Mutations in a minibinder designed against a bacterial cysteine-rich domain-containing protein

Target sequence: MAIINFSKWAKVTAPLKGLKVAPYYGCQLVRPDGFDDPESPHSLDELVASLGADVVSWPLKARCCGSSLVMSEPELALELINKLLRNAQENGAQCLVTPCPLCQINLDAYQSQVNSRFKTRYNLPVLFLTQLMGIALGIAPDALGLQRNIVSPMRVLAPYL

Starting binder sequence: GKSAEEAFEELSKYEKFQELLELAEEYAEDGSEQVYRQFQSALAVAAAMVERGLDPEEFLEFFKEFFEFMRNN

Modelled complex:
Amino acid sequence: MAIINFSKWAKVTAPLKGLKVAPYYGCQLVRPDGFDDPESPHSLDELVASLGADVVSWPLKARCCGSSLVMSEPELALELINKLLRNAQENGAQCLVTPCPLCQINLDAYQSQVNSRFKTRYNLPVLFLTQLMGIALGIAPDALGLQRNIVSPMRVLAPYL
Amino acid sequence: GKSAEEAFEELSKYEKFQELLELAEEYAEDGSEQVYRQFQSALAVAAAMVERGLDPEEFLEFFKEFFEFMRNN
């Protein structure tokens, strides 16, 4: 069954048509205790699609971001972040979206370190799910706190503002 | 349109909104800026839904469950 609580978005939301969004569940959202199917998670994909965005299909969307490792094993954490960013970008993502605040900061804040360590040039915005929903509803960027995102989403989002 | 105060008053009629506010106060005491940021944007979305005549109950339930899940992990 489609996520019923989001089926009404099409009536009033501005379509995000053409925005290529990679939904990121991490490992926490897909646990068997009741949020989504751990083997084939789809609830976030369906939400993003209901906003009119192009949902990026990518194999690492349910893998851990390494947020628990940043303090104790920073090199391993950067490797995990690199793998996630590369996979999302290779599959066509213009931005990532996640409801998980620890995943958001981990993927957002460490891109410059990943770029330096692995000689890459990621500049892939990582949005809170509520930020993406707010853009679709026409909420001003300041009210959504987009200016506080470390990788600025403004260039990617400009056509939708 | 309607003011944020009018939307907030309408939202206060929802039990799930009150539960979400209680969770937010607990997170504010813990000082988690990232959770606070997502909570603020969730409130803005809920208010916008009310302003546009959408029923925010399913949205509020989704984020209440999500924040409770995050609190326990």
């Amino acid at each position: 069954m489609a996520i019923i609580n989001f089926s009404k978005w099409a009536k009033v939301t501005a379509p995000l048509k053409g925005l290529k969004v990679a939904p990121y569940y991490g490992c926490q959202l897909v646990r068997p205790d009741g949020f989504d199917d751990p083997e084939s998670p789809h609830s976030l994909d369906e939400l993003v699609a209901s906003l009119g965005a192009d949902v990026v299909s990518w194999p690492l969307k349910a893998r851990c971001c390494g947020s628990s490792l940043v303090m104790s094993e920073p090199e391993l954490a950067l490797e995990l972040i690199n793998k996630l960013l590369r996979n999302a970008q290779e599959n066509g993502a213009q931005c990532l979206v996640t409801p998980c605040p620890l995943c958001q900061i981990n993927l957002d804040a460490y891109q410059s370190q990943v770029n330096s360590r692995f000689k890459t040039r990621y500049n892939l915005p990582v949005l809170f799910l509520t930020q993406l929903m707010g853009i679709a509803l026409g909420i001003a960027p300041d009210a959504l706190g987009l200016q506080r995102n470390i990788v600025s989403p403004m260039r990617v989002l400009a056509p939708y503002l | 349109g309607k003011s944020a105060e009018e939307a907030f008053e309408e939202l206060s009629k929802y039990e799930k909104f009150q539960e979400l506010l209680e969770l937010a106060e607990e997170y504010a005491e813990d000082g988690s800026e990232q959770v606070y940021r997502q909570f603020q944007s969730a409130l803005a979305v809920a208010a916008a839904m009310v302003e546009r005549g959408l029923d925010p109950e399913e949205f509020l339930e989704f984020f209440k469950e999500f924040f409770e899940f995050m609190r326990n992990n």

Nothing here rests on binding measurements; every structure and effect is a computed prediction.

Step 1. Gln34Arg + Phe66Glu made predicted binding much stronger, and this design became the current lead. In binder helix 4, Phe66 had packed on target Leu29, Phe35 and Pro99 to Pro101; Glu66 kept Pro101 and formed a salt bridge with target Arg31. In helix 3, Arg34 lay against target Ile105 and Ile150, without the hydrogen bond Gln34 had made to Gln104. The pose shifted, and binder Gln38 now bonded to Gln104 and the Pro101 backbone. The charge pair and the new fit may both have helped.

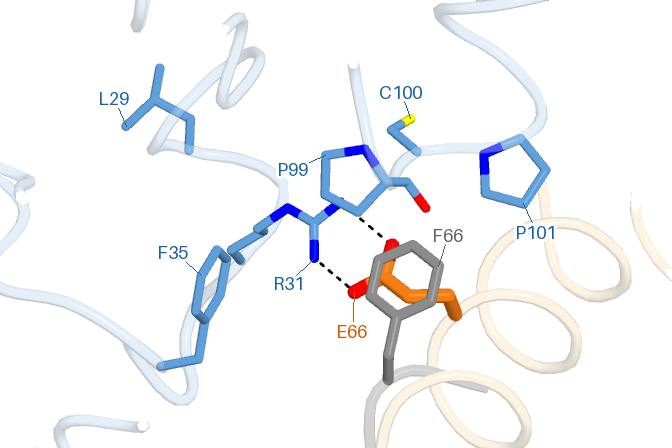
Phe66Glu near Leu29, Arg31, Phe35 and Pro101, with the old side chain gray, the new one orange and target residues blue. These views use one predicted model apiece and draw its polar contacts as dashes; the text goes by what most predictions agree on, which may be fewer bonds.

Step 2. Arg37Asp + Arg52Gln + Leu54Glu + Phe69Tyr strengthened predicted binding, and all were carried forward. Asp37 replaced a like-charge encounter with target Arg148 by a salt bridge, and Glu54, in the binder loop, paired with target Lys11, where leucine had only packed. Gln52 bonded to the Lys11 backbone instead of that of Leu137, and Tyr69 reached target Arg31. Binder Arg34 also engaged target Gln104 and Asp108. Better charge matching was a plausible cause.

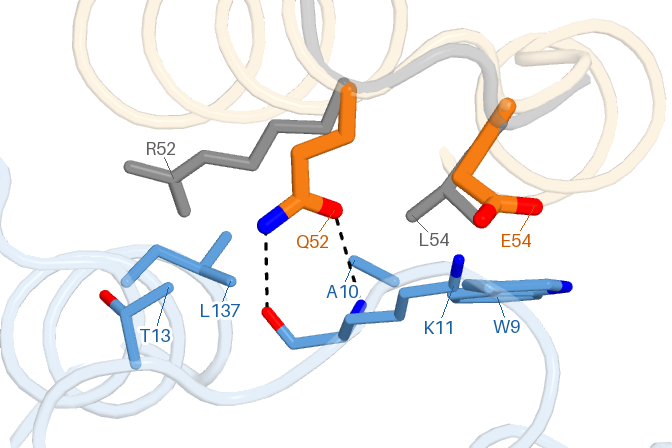
Arg52Gln and Leu54Glu near target Trp9, Lys11 and Leu137.

Step 3. With Gln38Glu + Phe62Thr + Glu65Leu + Glu66Lys, predicted binding was much weaker. No reliable complex emerged, so new contacts could not be read. Glutamate lacks the donor that Gln38 offered the target Pro101 backbone, threonine is small for the hydrophobic patch around target Phe6, Trp9 and Phe35, and Lys66 might repel Arg31.

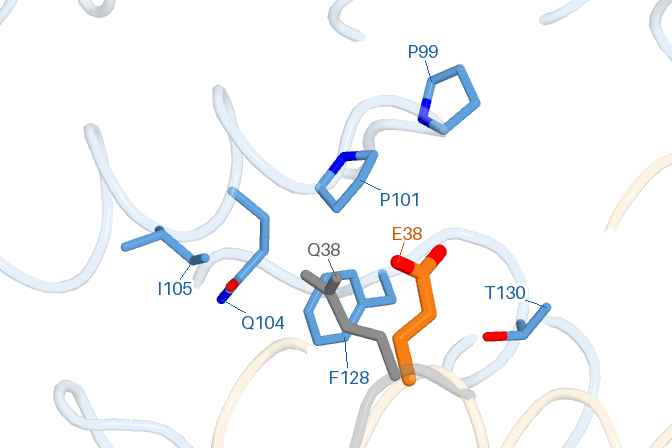
Gln38Glu near target Pro101, Gln104 and Phe128.

Step 4. Arg34Lys + Val35Gln + Gln52Val + Phe63Leu greatly weakened predicted binding. Lys34 kept the salt bridge to target Asp108 but bonded to Asn149 rather than Gln104, while Gln35 packed on Ile105. Val52 gave up the backbone bond to target Lys11, and Leu63 only grazed Thr130, leaving Phe128 and Leu129. Keeping the charge at binder position 34 did not suffice in this combination.

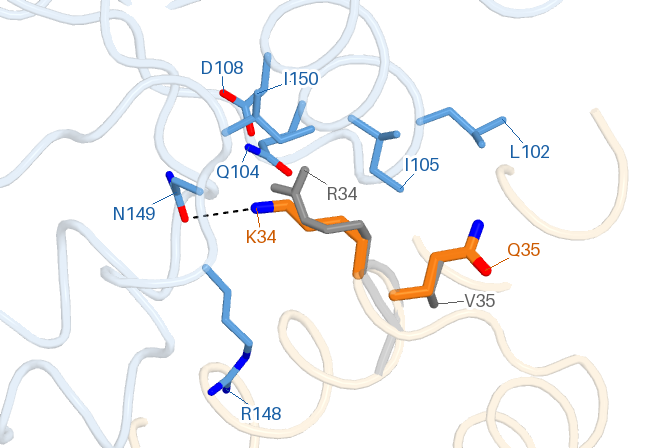
Arg34Lys and Val35Gln near target Gln104, Ile105, Asp108 and Asn149.

Step 5. Predicted binding was much weaker for Arg34Phe + Phe62Leu + Glu66Lys + Phe67Tyr. Phe34 packed on target Pro101, Leu102 and Ile105 but could not bond to Gln104 or Asp108. Leu62 retained only target Trp9, Lys66 lost the Arg31 salt bridge, and Tyr67 left Phe128. Binder Gln38 also lost its hydrogen bonds, suggesting that new greasy contact was a poor trade for the polar network.

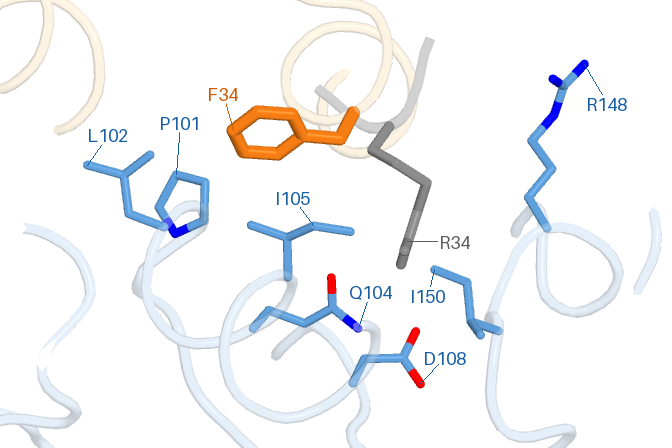
Arg34Phe near target Leu102, Gln104, Ile105 and Asp108.

Step 6. Gln38Met + Ser41Thr + Phe59Tyr + Phe62Tyr gave far weaker predicted binding, with no dependable placement of the binder. Methionine cannot reproduce the hydrogen bonds of Gln38, and Thr41 added a methyl where serine had bonded to target Thr130. The tyrosine hydroxyls may have suited the largely nonpolar surface around target Trp9 poorly.

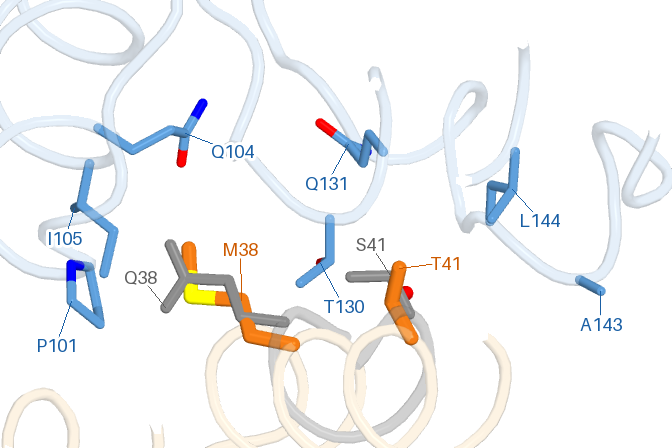
Gln38Met and Ser41Thr near target Pro101, Gln104 and Thr130.

Step 7. After Ser41Gly + Met49Gln + Phe59Asn + Tyr69His, predicted binding was again much weaker. Gly41 had no hydroxyl for target Thr130, and Asn59 kept Trp9 but lost Thr130 and Met133. Gln49 exchanged packing on target Trp9 for a bond to the Lys8 backbone, and His69 left Arg31. Thinner packing probably contributed, and glycine may also have loosened helix 3.

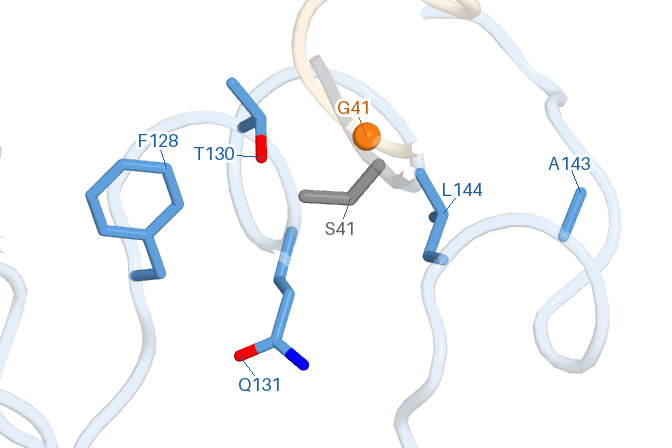
Ser41Gly near target Thr130 and Leu144.

Step 8. Leu21Lys + Asp37Tyr + Phe63Glu + Met70Ala left predicted binding about the same, and the current lead was retained. Binder position 21 had no lasting target contact. Tyr37 replaced the salt bridge to target Arg148 with a hydrogen bond, Glu63 merely brushed Phe128 and Thr130, and Ala70 kept Pro101 but not Leu102. The contacts did not explain why losing the Phe63 packing was tolerated.

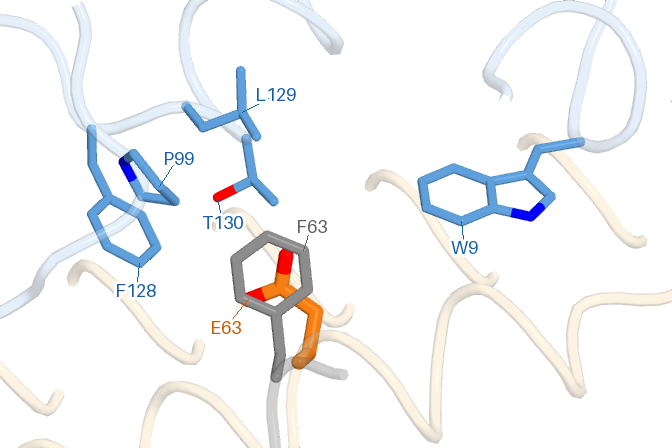
Phe63Glu near target Phe128, Leu129 and Thr130.

Step 9. Gln38Leu + Glu58Asn + Phe62Met + Met70Arg produced much weaker predicted binding. Leu38 still packed on target Pro101 and Gln104 but bonded to neither. Asn58 lost a salt bridge to target Lys8, Met62 left Phe6, Phe35 and Pro99, and Arg70 moved to Cys100 and the Tyr25 backbone. Occupying the Gln38 site without its polar bonds appeared insufficient.

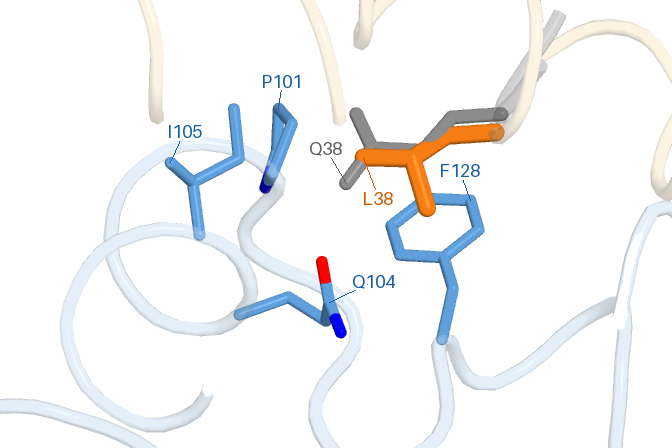
Gln38Leu near target Pro101, Gln104 and Phe128.

Step 10. Asp37Glu + Gln38Gly + Glu54Val + Tyr69Asp weakened predicted binding sharply. Glu37 preserved the salt bridge to target Arg148, making it the least likely cause. Gly38 forfeited the bonds to target Pro101 and Gln104, Val54 could not pair with Lys11, and Asp69, despite its charge, did not engage Arg31 as tyrosine had.

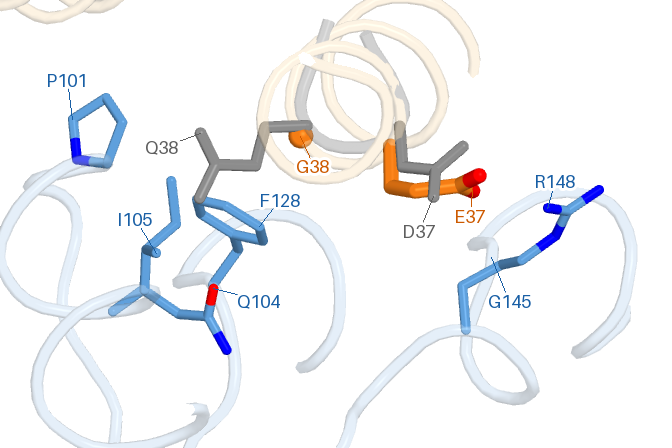
Gln38Gly and Asp37Glu near target Pro101, Gln104 and Arg148.

Step 11. For Gln38Asn + Ala44Arg, predicted binding was much weaker. Asn38 still bonded to target Gln104, but the amide, one methylene shorter, apparently could not also reach the Pro101 backbone. Arg44 packed on target Ala143, whereas alanine had touched Ile139.

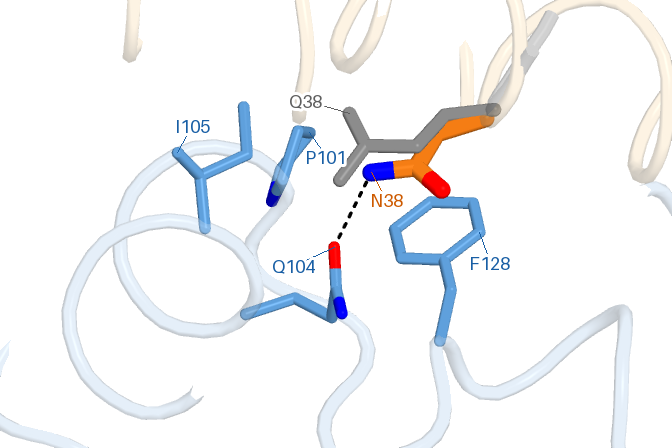
Gln38Asn near target Pro101, Gln104 and Ile105.

Step 12. Lys16Ala + Leu23Ile + Ala44Arg + Glu65Arg gave stronger predicted binding, and the design became the current lead. Arg44 lay along both target Ile139 and Ala143. Arg65 made little contact but removed a negative charge near target Asp33, which may have relieved repulsion. Binder positions 16 and 23, in helix 2, had no steady contact. The presence of Arg44 here pointed to Gln38Asn as the likelier liability in step 11.

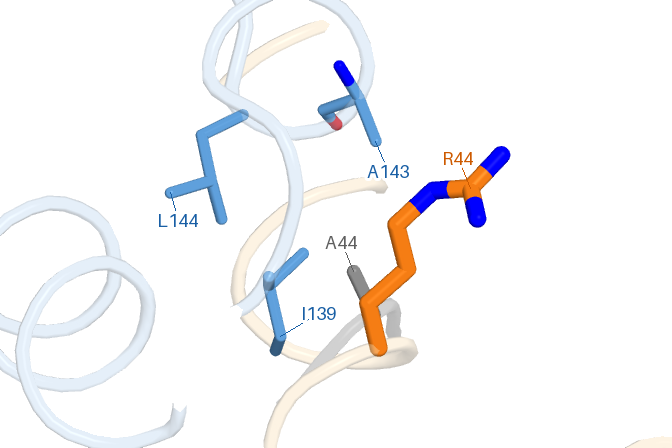
Ala44Arg near target Ile139 and Ala143.

Step 13. Predicted binding became weaker with Val35Trp + Arg44Val + Phe62Leu + Tyr69Phe. Trp35 added packing on target Leu102 and Ile105, and Phe69 stayed on Arg31. Val44 no longer reached target Ala143, and Leu62 lost Pro99 while keeping Phe6, Trp9 and Phe35. The smaller side chains may have cost more than tryptophan supplied.

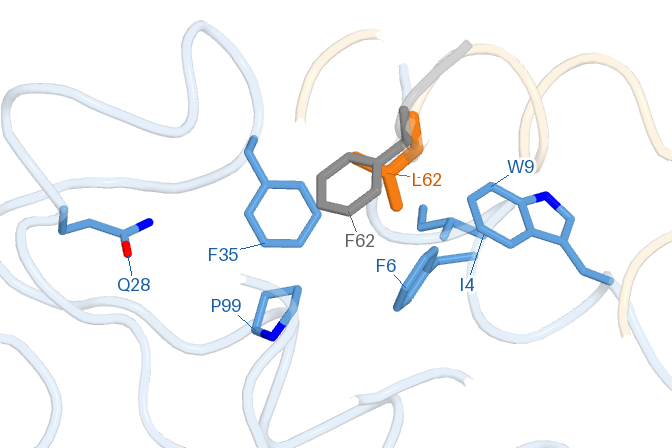
Phe62Leu near target Phe6, Trp9, Phe35 and Pro99.

Step 14. Arg34Thr + Glu58Met + Phe63Tyr + Arg65Ser made predicted binding far weaker. Thr34 kept target Ile105 but lost Gln104 and Asp108. Met58 moved from target Ile4 to Phe35 and Ser43, Tyr63 left Phe128, and Ser65 touched Val30. The pose shifted, and binder Gln38 traded its usual hydrogen bonds for one to Thr130, so disruption around target Gln104 was again a possible cause.

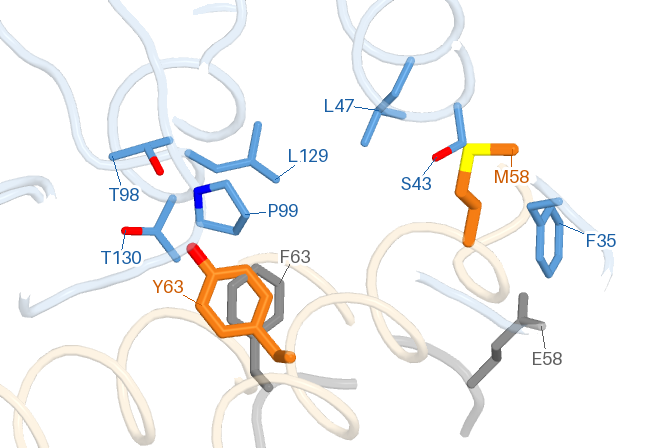
Phe63Tyr and Glu58Met near target Phe35, Ser43, Pro99 and Leu129.

Step 15. Phe59Tyr + Phe62Trp + Phe63Tyr + Phe67Leu resulted in weaker predicted binding. Tyr59 retained only target Trp9, and Tyr63 only Thr130. Trp62 reached target Ile4, Leu129 and Met133 at the expense of Phe6, Phe35 and Pro99, while Leu67 lost Pro101 and Phe128. Together, the phenylalanines of helix 4 seemed to fit this surface better.

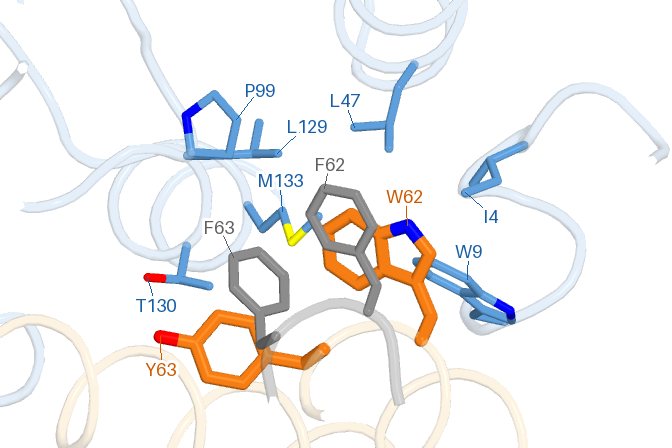
Phe62Trp and Phe63Tyr near target Trp9, Pro99, Leu129 and Thr130.

Step 16. With Arg34Glu + Glu58Asp + Glu66Phe + Tyr69Phe, predicted binding was much weaker, and the complex could not be modelled with confidence. Glu34 would bring a like charge toward target Asp108, and Phe66 could not reproduce the glutamate's bonds to Gln28 and Arg31. These changes seemed likelier causes than the conservative ones at binder positions 58 and 69.

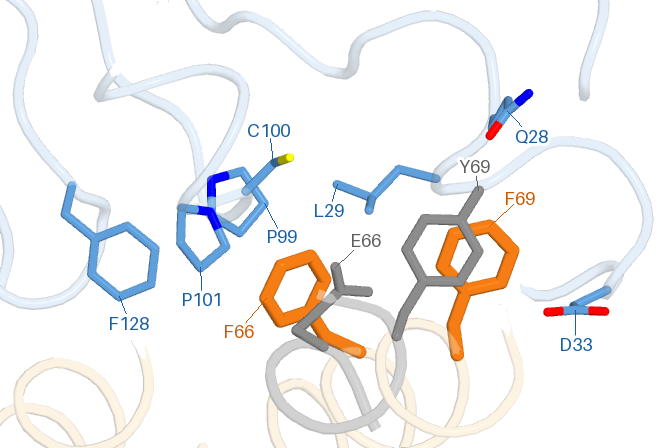
Glu66Phe and Tyr69Phe near target Gln28, Leu29 and Pro101.

Step 17. Gln38Asn + Met70Ala weakened predicted binding. Ala70 still touched target Pro101 and Leu102, whereas Asn38 again kept Gln104 and lost the Pro101 backbone bond. Because Met70Ala had been tolerated among the mutations of step 8, the shortened amide was the more probable cause.

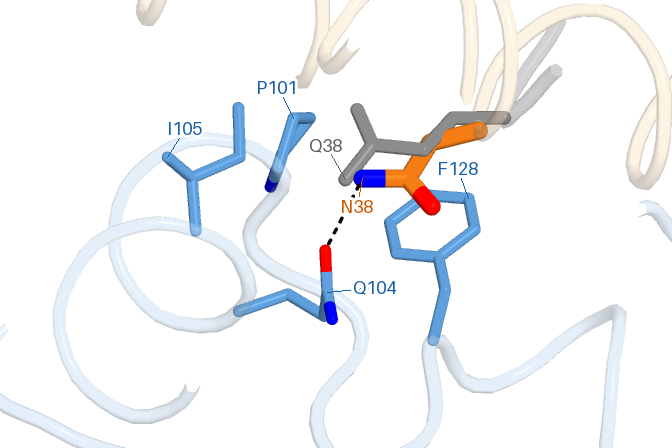
Gln38Asn near target Pro101, Gln104 and Phe128.

The best design overall came from step 12 and combined the mutations of steps 1, 2 and 12. Its interface was confidently modelled, and its predicted binding was much stronger than that of the starting binder.

Final binder sequence: GKSAEEAFEELSKYEAFQELLEIAEEYAEDGSERVYDQFQSALRVAAAMVEQGEDPEEFLEFFKREFEYMRNN

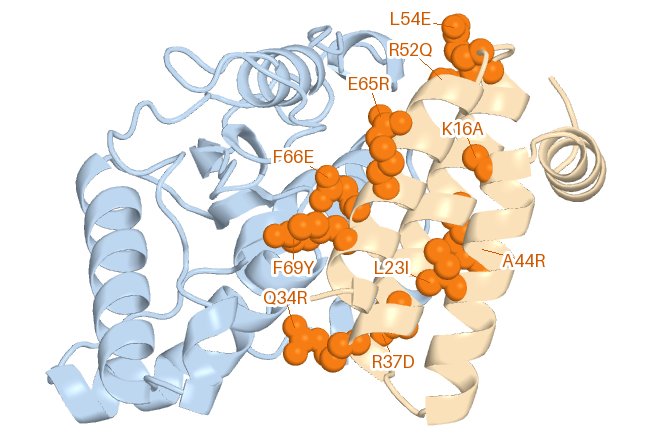
The final complex, with the target pale blue, the binder pale orange and side chains that differ from the start as orange spheres.

No mutation was tested alone, so the preferences of this target were inferred from combinations. In binder helix 3, the predictions favored Gln38, whose amide spanned target Gln104 and the Pro101 backbone, and Arg34, which engaged Gln104, Ile105 and Asp108. Every design replacing either had weaker predicted binding. They also favored keeping Ser41 against target Thr130 and a long side chain at binder position 44 over Ile139 and Ala143.

In helix 4, the predictions favored Phe59 and Phe62 on the hydrophobic surface around target Trp9, and Glu66 opposite Arg31. Binder positions 63 and 70 appeared more tolerant. At the margins, they favored an acid or a hydrogen-bonding tyrosine at binder position 37 facing target Arg148, and Gln52 and Glu54 beside Lys11. The changes to avoid, on these predictions, were shortening Gln38 or removing its donor, resizing or adding polarity to Phe59 and Phe62, and placing like charges near target Arg31, Asp108, Arg148 or possibly Asp33.